Student: The target is BTB/POZ domain-containing protein KCTD9, with this sequence: MKAKKLISKIESPKIPQELMDKSSSTVDIESEEYIERAIFQDCTISLTKMDRISFDEVIFRNVNFSNSQFNNIELTDIIFDKCDLSNTDFSNSNIHRVEFRDCKLIGLNLSESTLRNVLFHNCLAEFANFRFSNMKNVTIEECILSSSDFCYSTLEHMYLIKSNIDQSQFSGAKHSGLDFSSCEFYSLIINLEDLKGSTISREQAYVFAGLLDLVIKD

The starting minibinder is: MKTEAEILKEENGEMTAEEIAELKLSQFDKFVKSVKESGLSDKKKKEKIESSKDSIKIMAKNGQIDVNALLNVAREEGNEDVIEVLEEYLKS

Co-folded model of the target and the binder:
């Protein structure tokens, strides 16, 4: 039985070995531009009012995007490694085969976005916004996602692994059951009807009993 | 052994109530702007905006946001939608 590996079915980014270093060209990026086979490293991308930019087969390493606005961004085959995406606006994005590794994602806006084959690994993602997103094959592993927002999202094959999701919101999220059993939380904002089919650990059961206003005696 | 997420959290420190309020208001404003600029019908736009207002009430009820901090920031910005939601919450 291979139970431990059954939940890791996401496709990884497909990035060629040879990449052009575009770290000094960040001020030349324009809306609707298509950027491919590139690496940006040790730089700042501080752009606002960017619309429909596409990145394809790109590595961002130690890049500061904080407070940037990239509405309707298209991301295909991307690695964000040790980047700061705090308060970055990626709303209405289309994200396919992307990894966020060791990133600061506080308040990252992915609302109304489509995410397919996405990994968040070792990220600080407090207050990250996934409201109204459509997810398929998304893994969140060893992240701090406290106070994040998944309200009214569609979560197909979303895996929460060894992550802190305390005070995260799932009201109106559509899913066939989430496995919370490896996560840390003391409370969640979630409707009872949204819990159907979900998996919890024995130690987590009392948190959910509180949603029913049950009195728990020692 | 600390994960990279835990290291980043220690380096970032704790956010103040005012900083959290500013972040939440910014998220609300960006969402409302996105909805208003969308190709959705007027009915769908109204429904999505109301869902975000309802979420603010829920956060206030559950103690997840400092209501006075958020109200102060909303008043500084003149955000009538959030002011109205919070004043209604405080009456209840």
């Amino acid at each position: 039985m291979k139970a431990k590996k059954l939940i890791s079915k996401i496709e990884s980014p497909k990035i060629p070995q040879e990449l052009m270093d575009k770290s000094s060209s960040t001020v030349d990026i324009e809306s609707e531009e298509y950027i491919e086979r590139a690496i940006f490293q040790d730089c700042t991308i501080s752009l606002t009012k960017m619309d429909r930019i596409s990145f394809d087969e790109v590595i961002f390493r130690n890049v500061n995007f904080s407070n940037s606005q990239f509405n309707n961004i298209e991301l295909t085959d991307i690695i964000f490694d040790k980047c700061d995406l705090s308060n970055t606006d990626f709303s209405n994005s289309n994200i396919h085969r992307v990894e966020f590794r060791d990133c600061k994602l506080i308040g990252l806006n992915l609302s109304e976005s489509t995410l397919r084959n996405v990994l968040f690994h070792n990220c600080l993602a407090e207050f990250a916004n996934f409201r109204f997103s459509n997810m398929k094959n998304v893994t969140i592993e060893e992240c701090i996602l406290s106070s994040s927002d998944f309200c009214y999202s569609t979560l197909e094959h979303m895996y929460l692994i060894k992550s802190n999701i305390d005070q995260s919101q799932f009201s109106g999220a559509k899913h066939s059951g989430l496995d919370f059993s490896s996560c840390e939380f003391y409370s969640l904002i979630i409707n009872l009807e949204d819990l159907k089919g979900s998996t919890i650990s024995r130690e987590q059961a009392y948190v959910f009993a509180g949603l029913l206003d049950l009195v728990i005696k020692d | 052994m600390k994960t990279e997420a835990e290291i980043l959290k220690e380096e970032n420190g704790e956010m103040t109530a005012e900083e959290i309020a500013e972040l939440k208001l910014s998220q609300f404003d960006k969402f409302v702007k996105s909805v208003k600029e969308s190709g959705l019908s007027d009915k769908k736009k109204k429904e999505k905006i109301e869902s975000s207002k309802d979420s603010i009430k829920i956060m206030a009820k559950n103690g997840q946001i400092d209501v006075n901090a958020l109200l102060n920031v909303a008043r500084e910005e003149g955000n009538e939608d959030v002011i109205e939601v919070l004043e209604e919450y405080l009456k209840s």

All structures and effects on binding here are computed estimates, untested by experiment.

Does arginine in place of the binder's Asn62 enhance binding?

Tutor: No, it is predicted to reduce binding greatly. Asn62, on helix 3, only grazes the target's Ile189, and the mutant has no reliable placement on the target. So slight a contact doesn't explain the loss. The starting design remains the baseline.

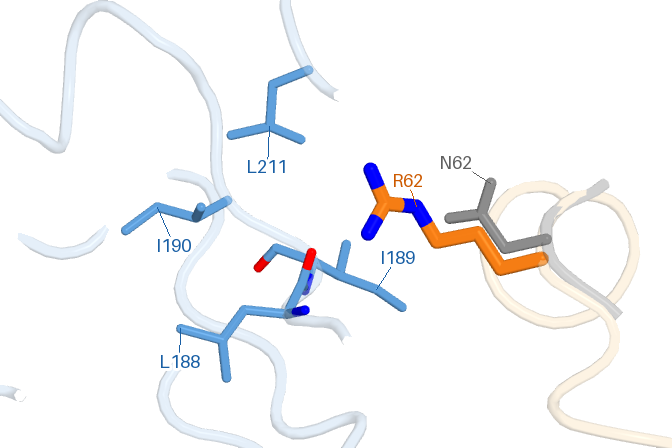
Arginine (orange) in place of Asn62 (gray), overlaid on the baseline pose near the target's Leu188 and Ile189 (blue). Here and below, any dashes link polar atoms that lie close in one sampled model; only those that persist from model to model count as bonds in the text.

Student: Would isoleucine in place of Glu4 make a stronger or a weaker candidate?

Tutor: Much weaker, the prediction suggests. Glu4, on helix 1, rests against the target's Asp102. Removing one of two neighboring negative charges might seem helpful, yet no dependable complex emerges, and the contacts don't say why.

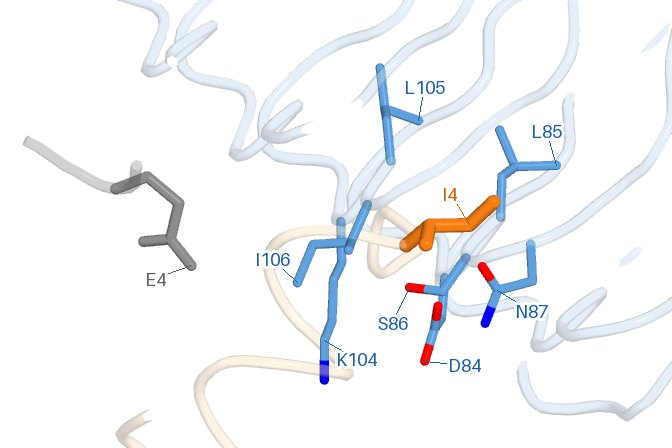
Isoleucine in place of Glu4, overlaid on the baseline pose, with the target's Asn87 and Lys104.

Student: How's binding affected by valine in place of Leu23 with alanine in place of Gln27?

Tutor: Very negatively, as modeled. Both sit on helix 2, where Leu23 lies against the target's Phe127 and Gln27 hydrogen-bonds to its backbone. Valine has less reach and alanine's side chain cannot make that bond, so either could account for the mutant's uncertain placement.

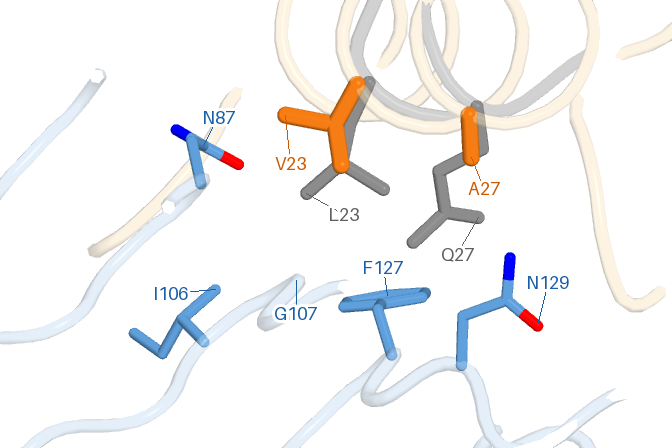
Valine and alanine in place of Leu23 and Gln27, overlaid on the baseline pose near the target's Phe127.

Student: Weaker or stronger: the binder with glycine in place of Ala5 and glutamate in place of Leu8?

Tutor: Far weaker in the prediction, with no clear binding arrangement. On helix 1, Ala5 nestles against the target's Asn122, Cys123 and Ile144, while Leu8 meets its Leu124. Glycine may loosen the helix, and glutamate brings charge to a hydrophobic contact, but their effects can't be separated.

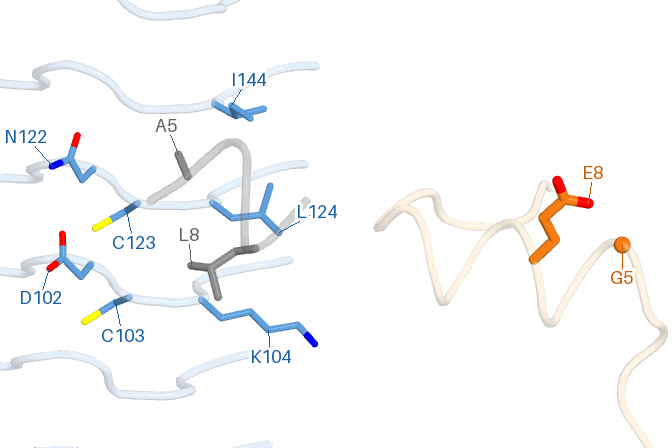
Glycine and glutamate in place of Ala5 and Leu8, overlaid on the baseline pose near the target's Cys123, Leu124 and Ile144.

Student: With tyrosine in place of Leu8, does the binder still hold on as well?

Tutor: No, it is expected to hold on far less well. Leucine's contact with the target's Leu124 gives way to an unresolved pose. Perhaps a broad, rigid ring fits poorly where the smaller branched chain sits.

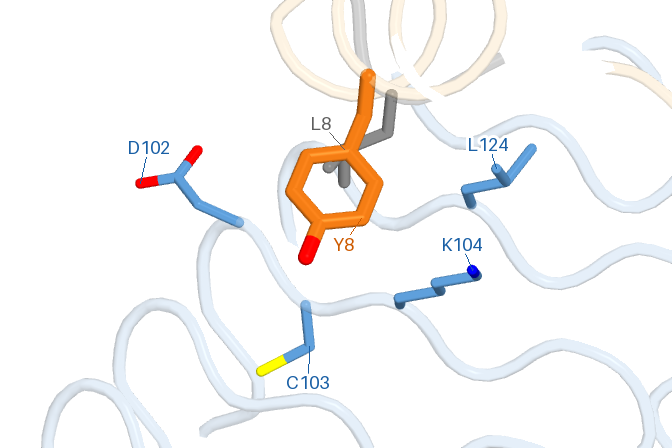
Tyrosine in place of Leu8, with the target's Lys104 and Leu124.

Student: Does tyrosine in place of Ser34 enhance binding?

Tutor: No, it reduces predicted binding. Ser34, on helix 2, hydrogen-bonds to the target's Asn92 and Glu112. Tyrosine touches both but bonds only to Asn92, and the binder's Asn12 stops packing against the target's Lys104. Serine's short reach seems better suited to serving both partners.

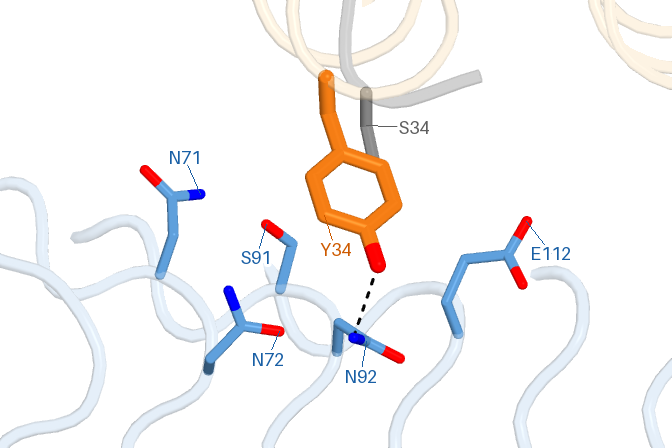
Tyrosine in place of Ser34, with the target's Asn92 and Glu112.

Student: Would phenylalanine in place of Leu8 make a stronger or a weaker candidate?

Tutor: Much weaker, it seems from the model. The ring keeps the target's Leu124 and also reaches its Asp102, Cys103 and Lys104, while the binder's Leu23 picks up the target's Gly107. These added contacts don't explain the loss, though with both aromatic rings faring badly, shape may matter more than coverage.

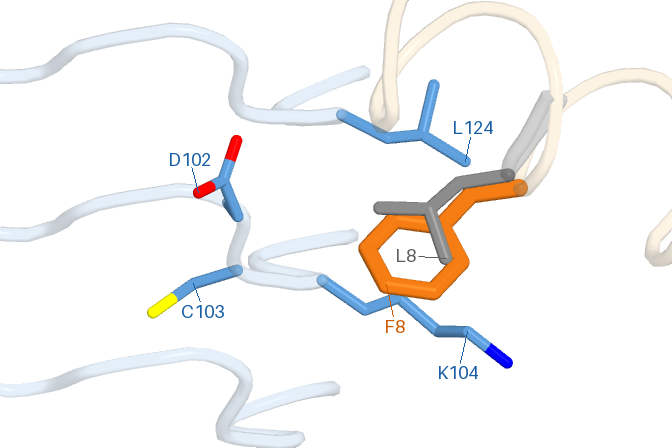
Phenylalanine in place of Leu8, with the target's Asp102, Cys103, Lys104 and Leu124.

Student: How's binding affected by valine in place of Met15?

Tutor: Negatively, by a large predicted margin. Met15 reaches from the loop after helix 1 to the target's Phe127, and the mutant finds no convincing pose. Flexible methionine can mold itself to an aromatic ring, whereas valine may fall short.

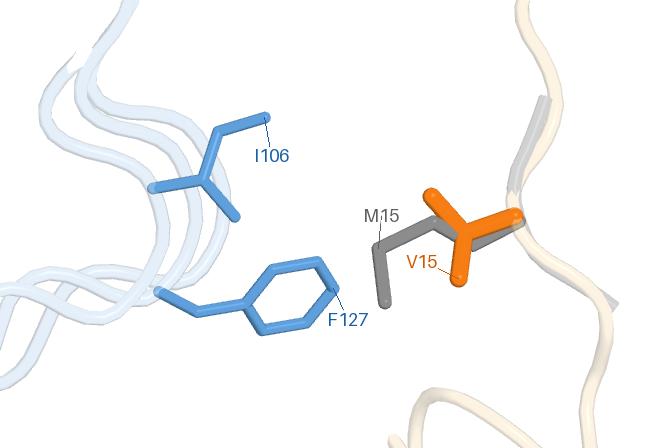
Valine in place of Met15, overlaid on the baseline pose near the target's Ile106 and Phe127.

Student: Weaker or stronger: arginine in place of Leu23 with proline in place of Ser51?

Tutor: Far weaker, as computed, and its position is uncertain. Arginine puts a charge where leucine meets the target's Phe127. Proline may distort helix 3, where serine touches the target's Tyr152. Either could be responsible.

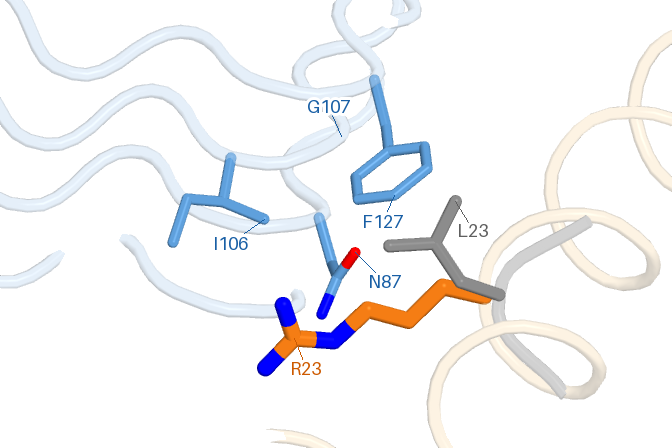
Arginine in place of Leu23, overlaid on the baseline pose near the target's Gly107 and Phe127.

Student: With leucine in place of Glu4 and alanine in place of Val35, does the binder hold on as well as before?

Tutor: No, it is predicted to hold on less well. Leu4 keeps the target's Asp102 and adds its Asn122, while Ala35, on helix 2, loses valine's faint touch on the target's Glu112. The binder's Ala5 and Asn12 also lose the target's Cys123 and Lys104, respectively, including the hydrogen bond to Lys104. Helix 1 may sit less snugly, though neither mutation can be singled out.

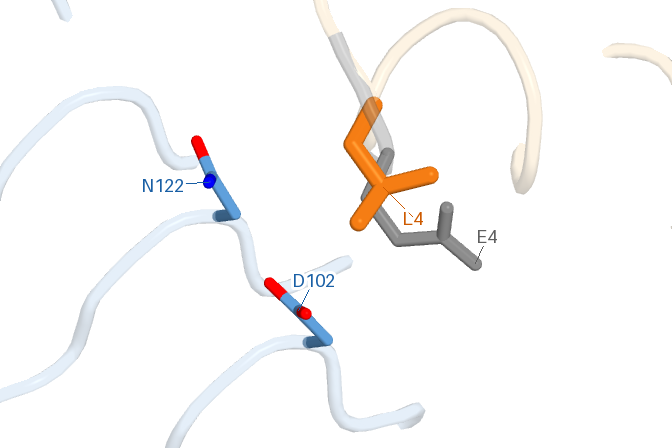
Leucine in place of Glu4, with the target's Asp102 and Asn122.

Student: Does arginine in place of Lys24 enhance binding?

Tutor: Yes, it enhances predicted binding. Both side chains lie against the target's Phe127 from helix 2, but arginine's flat, charged end may suit the ring better. Elsewhere, the binder's Leu8 gains contact with the target's Cys123 neighbor strand at Cys103, and the binder's Ser51 gains a hydrogen bond to the target's Arg131. This mutant becomes the baseline.

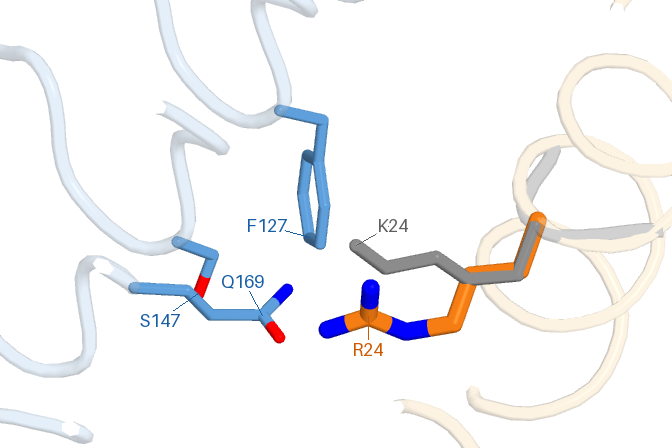
Arginine in place of Lys24, with the target's Phe127, Ser147 and Gln169.

Student: Would adding phenylalanine in place of Glu47 make a stronger or a weaker candidate?

Tutor: Much weaker, according to the model. Glu47, on helix 3, has no lasting contact with the target, so lost contacts can't explain why the mutant lacks a trustworthy pose. Glutamate stays.

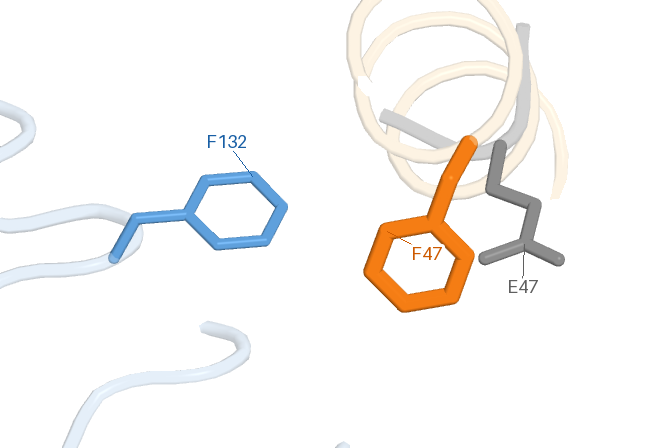
Phenylalanine in place of Glu47, with the target's Phe132.

Student: How's binding affected by tyrosine in place of Leu23 with leucine in place of Phe31?

Tutor: Very negatively in the prediction, leaving no well-defined complex. Phe31, on helix 2, lies against the target's Glu112, Arg131 and Phe132. Leucine lacks its broad aromatic face, and tyrosine may crowd the target's Phe127 where Leu23 fits. The share of each is unknown.

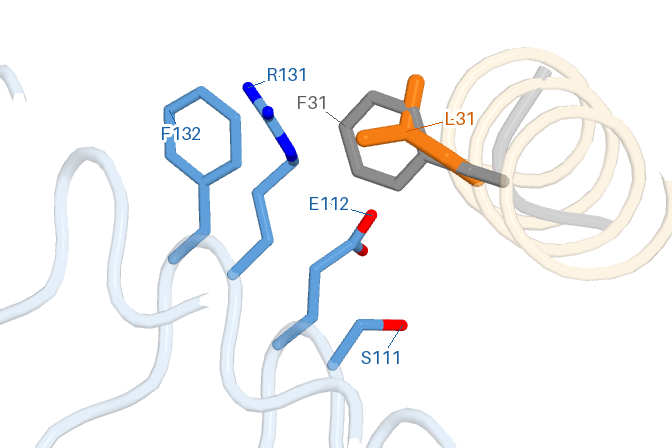
Leucine in place of Phe31, overlaid on the baseline pose near the target's Glu112, Arg131 and Phe132.

Student: Weaker or stronger: the binder with phenylalanine in place of Ala5?

Tutor: Far weaker, as modeled. Alanine fits against the target's Asn122, Cys123 and Ile144, whereas phenylalanine merely brushes Asn122. The binder's Leu23 gains the target's Gly107, but Glu4 and Leu8 lose contacts with the target's Asp102, Cys103 and Lys104. The ring probably props helix 1 away.

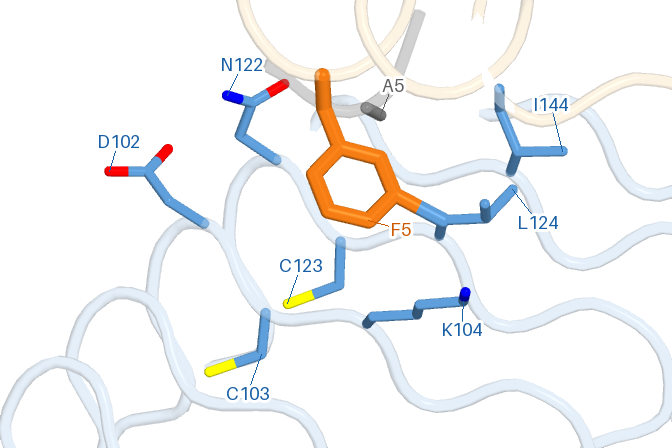
Phenylalanine in place of Ala5, with the target's Asn122, Cys123 and Ile144.

Student: With threonine in place of Ile58 and arginine in place of Asn62, does the binder still hold on as well?

Tutor: Yes, and it is expected to hold on even better, so both are kept. On helix 3, Thr58 retains isoleucine's contact with the target's Ile189. Asn62 only grazes that residue, but Arg62 hydrogen-bonds to the backbone of the target's Leu188. Since Arg62 alone fares badly in the starting design, its effect appears to depend on Thr58, Arg24 or both. Neither new mutation earns sole credit.

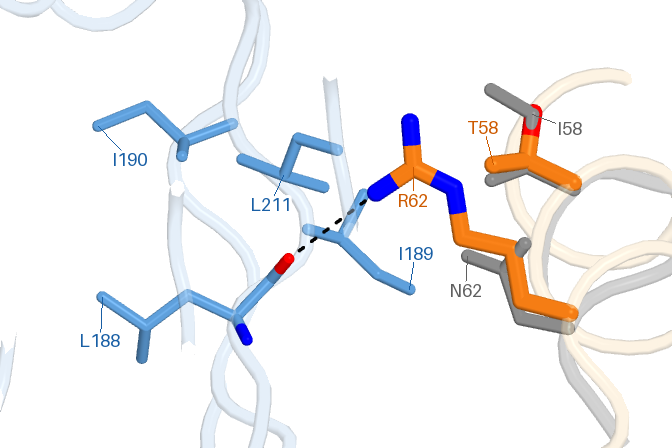
Threonine and arginine in place of Ile58 and Asn62, with the target's Leu188 and Ile189.

Student: Which design is best overall?

Tutor: The one carrying Arg24, Thr58 and Arg62, which has a confidently modeled interface and is predicted to bind far better than the start: MKTEAEILKEENGEMTAEEIAELRLSQFDKFVKSVKESGLSDKKKKEKIESSKDSIKTMAKRGQIDVNALLNVAREEGNEDVIEVLEEYLKS

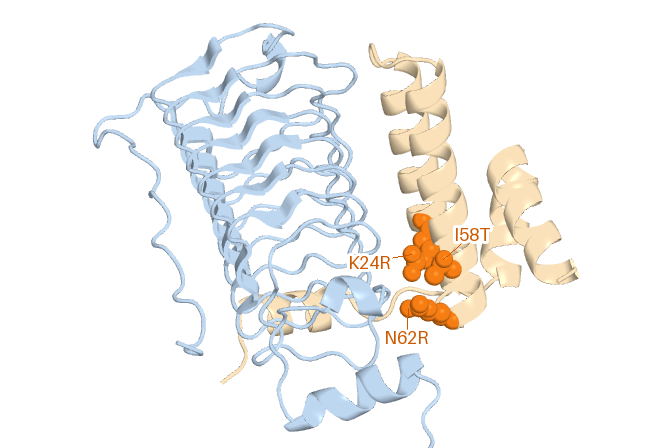
The final complex, with the target pale blue, the binder pale orange and the changed side chains as orange spheres.

Student: What does this target want from a binder?

Tutor: The predictions favor surrounding the target's Phe127 with hydrophobic Met15, Ile20 and Leu23, plus Arg24 and a backbone hydrogen bond from Gln27. On helix 1, they favor small Ala5 and aliphatic Leu8, with Lys9 forming a salt bridge to the target's Glu126 and Asn12 bonding to its Lys104.

Aromatic Phe31, positive Lys48 and small, polar Ser34, Ser51 and Ser55 serve the patch around the target's Glu112, Arg131 and Phe132. Near its Leu188 and Ile189, Thr58 and Arg62 are favored together.

The predictions discourage aromatic rings at binder positions 5, 8, 34 and 47, valine at 15 and hydrophobic replacements for Glu4. Changing Leu23 also looks risky, though that evidence comes only from paired mutations.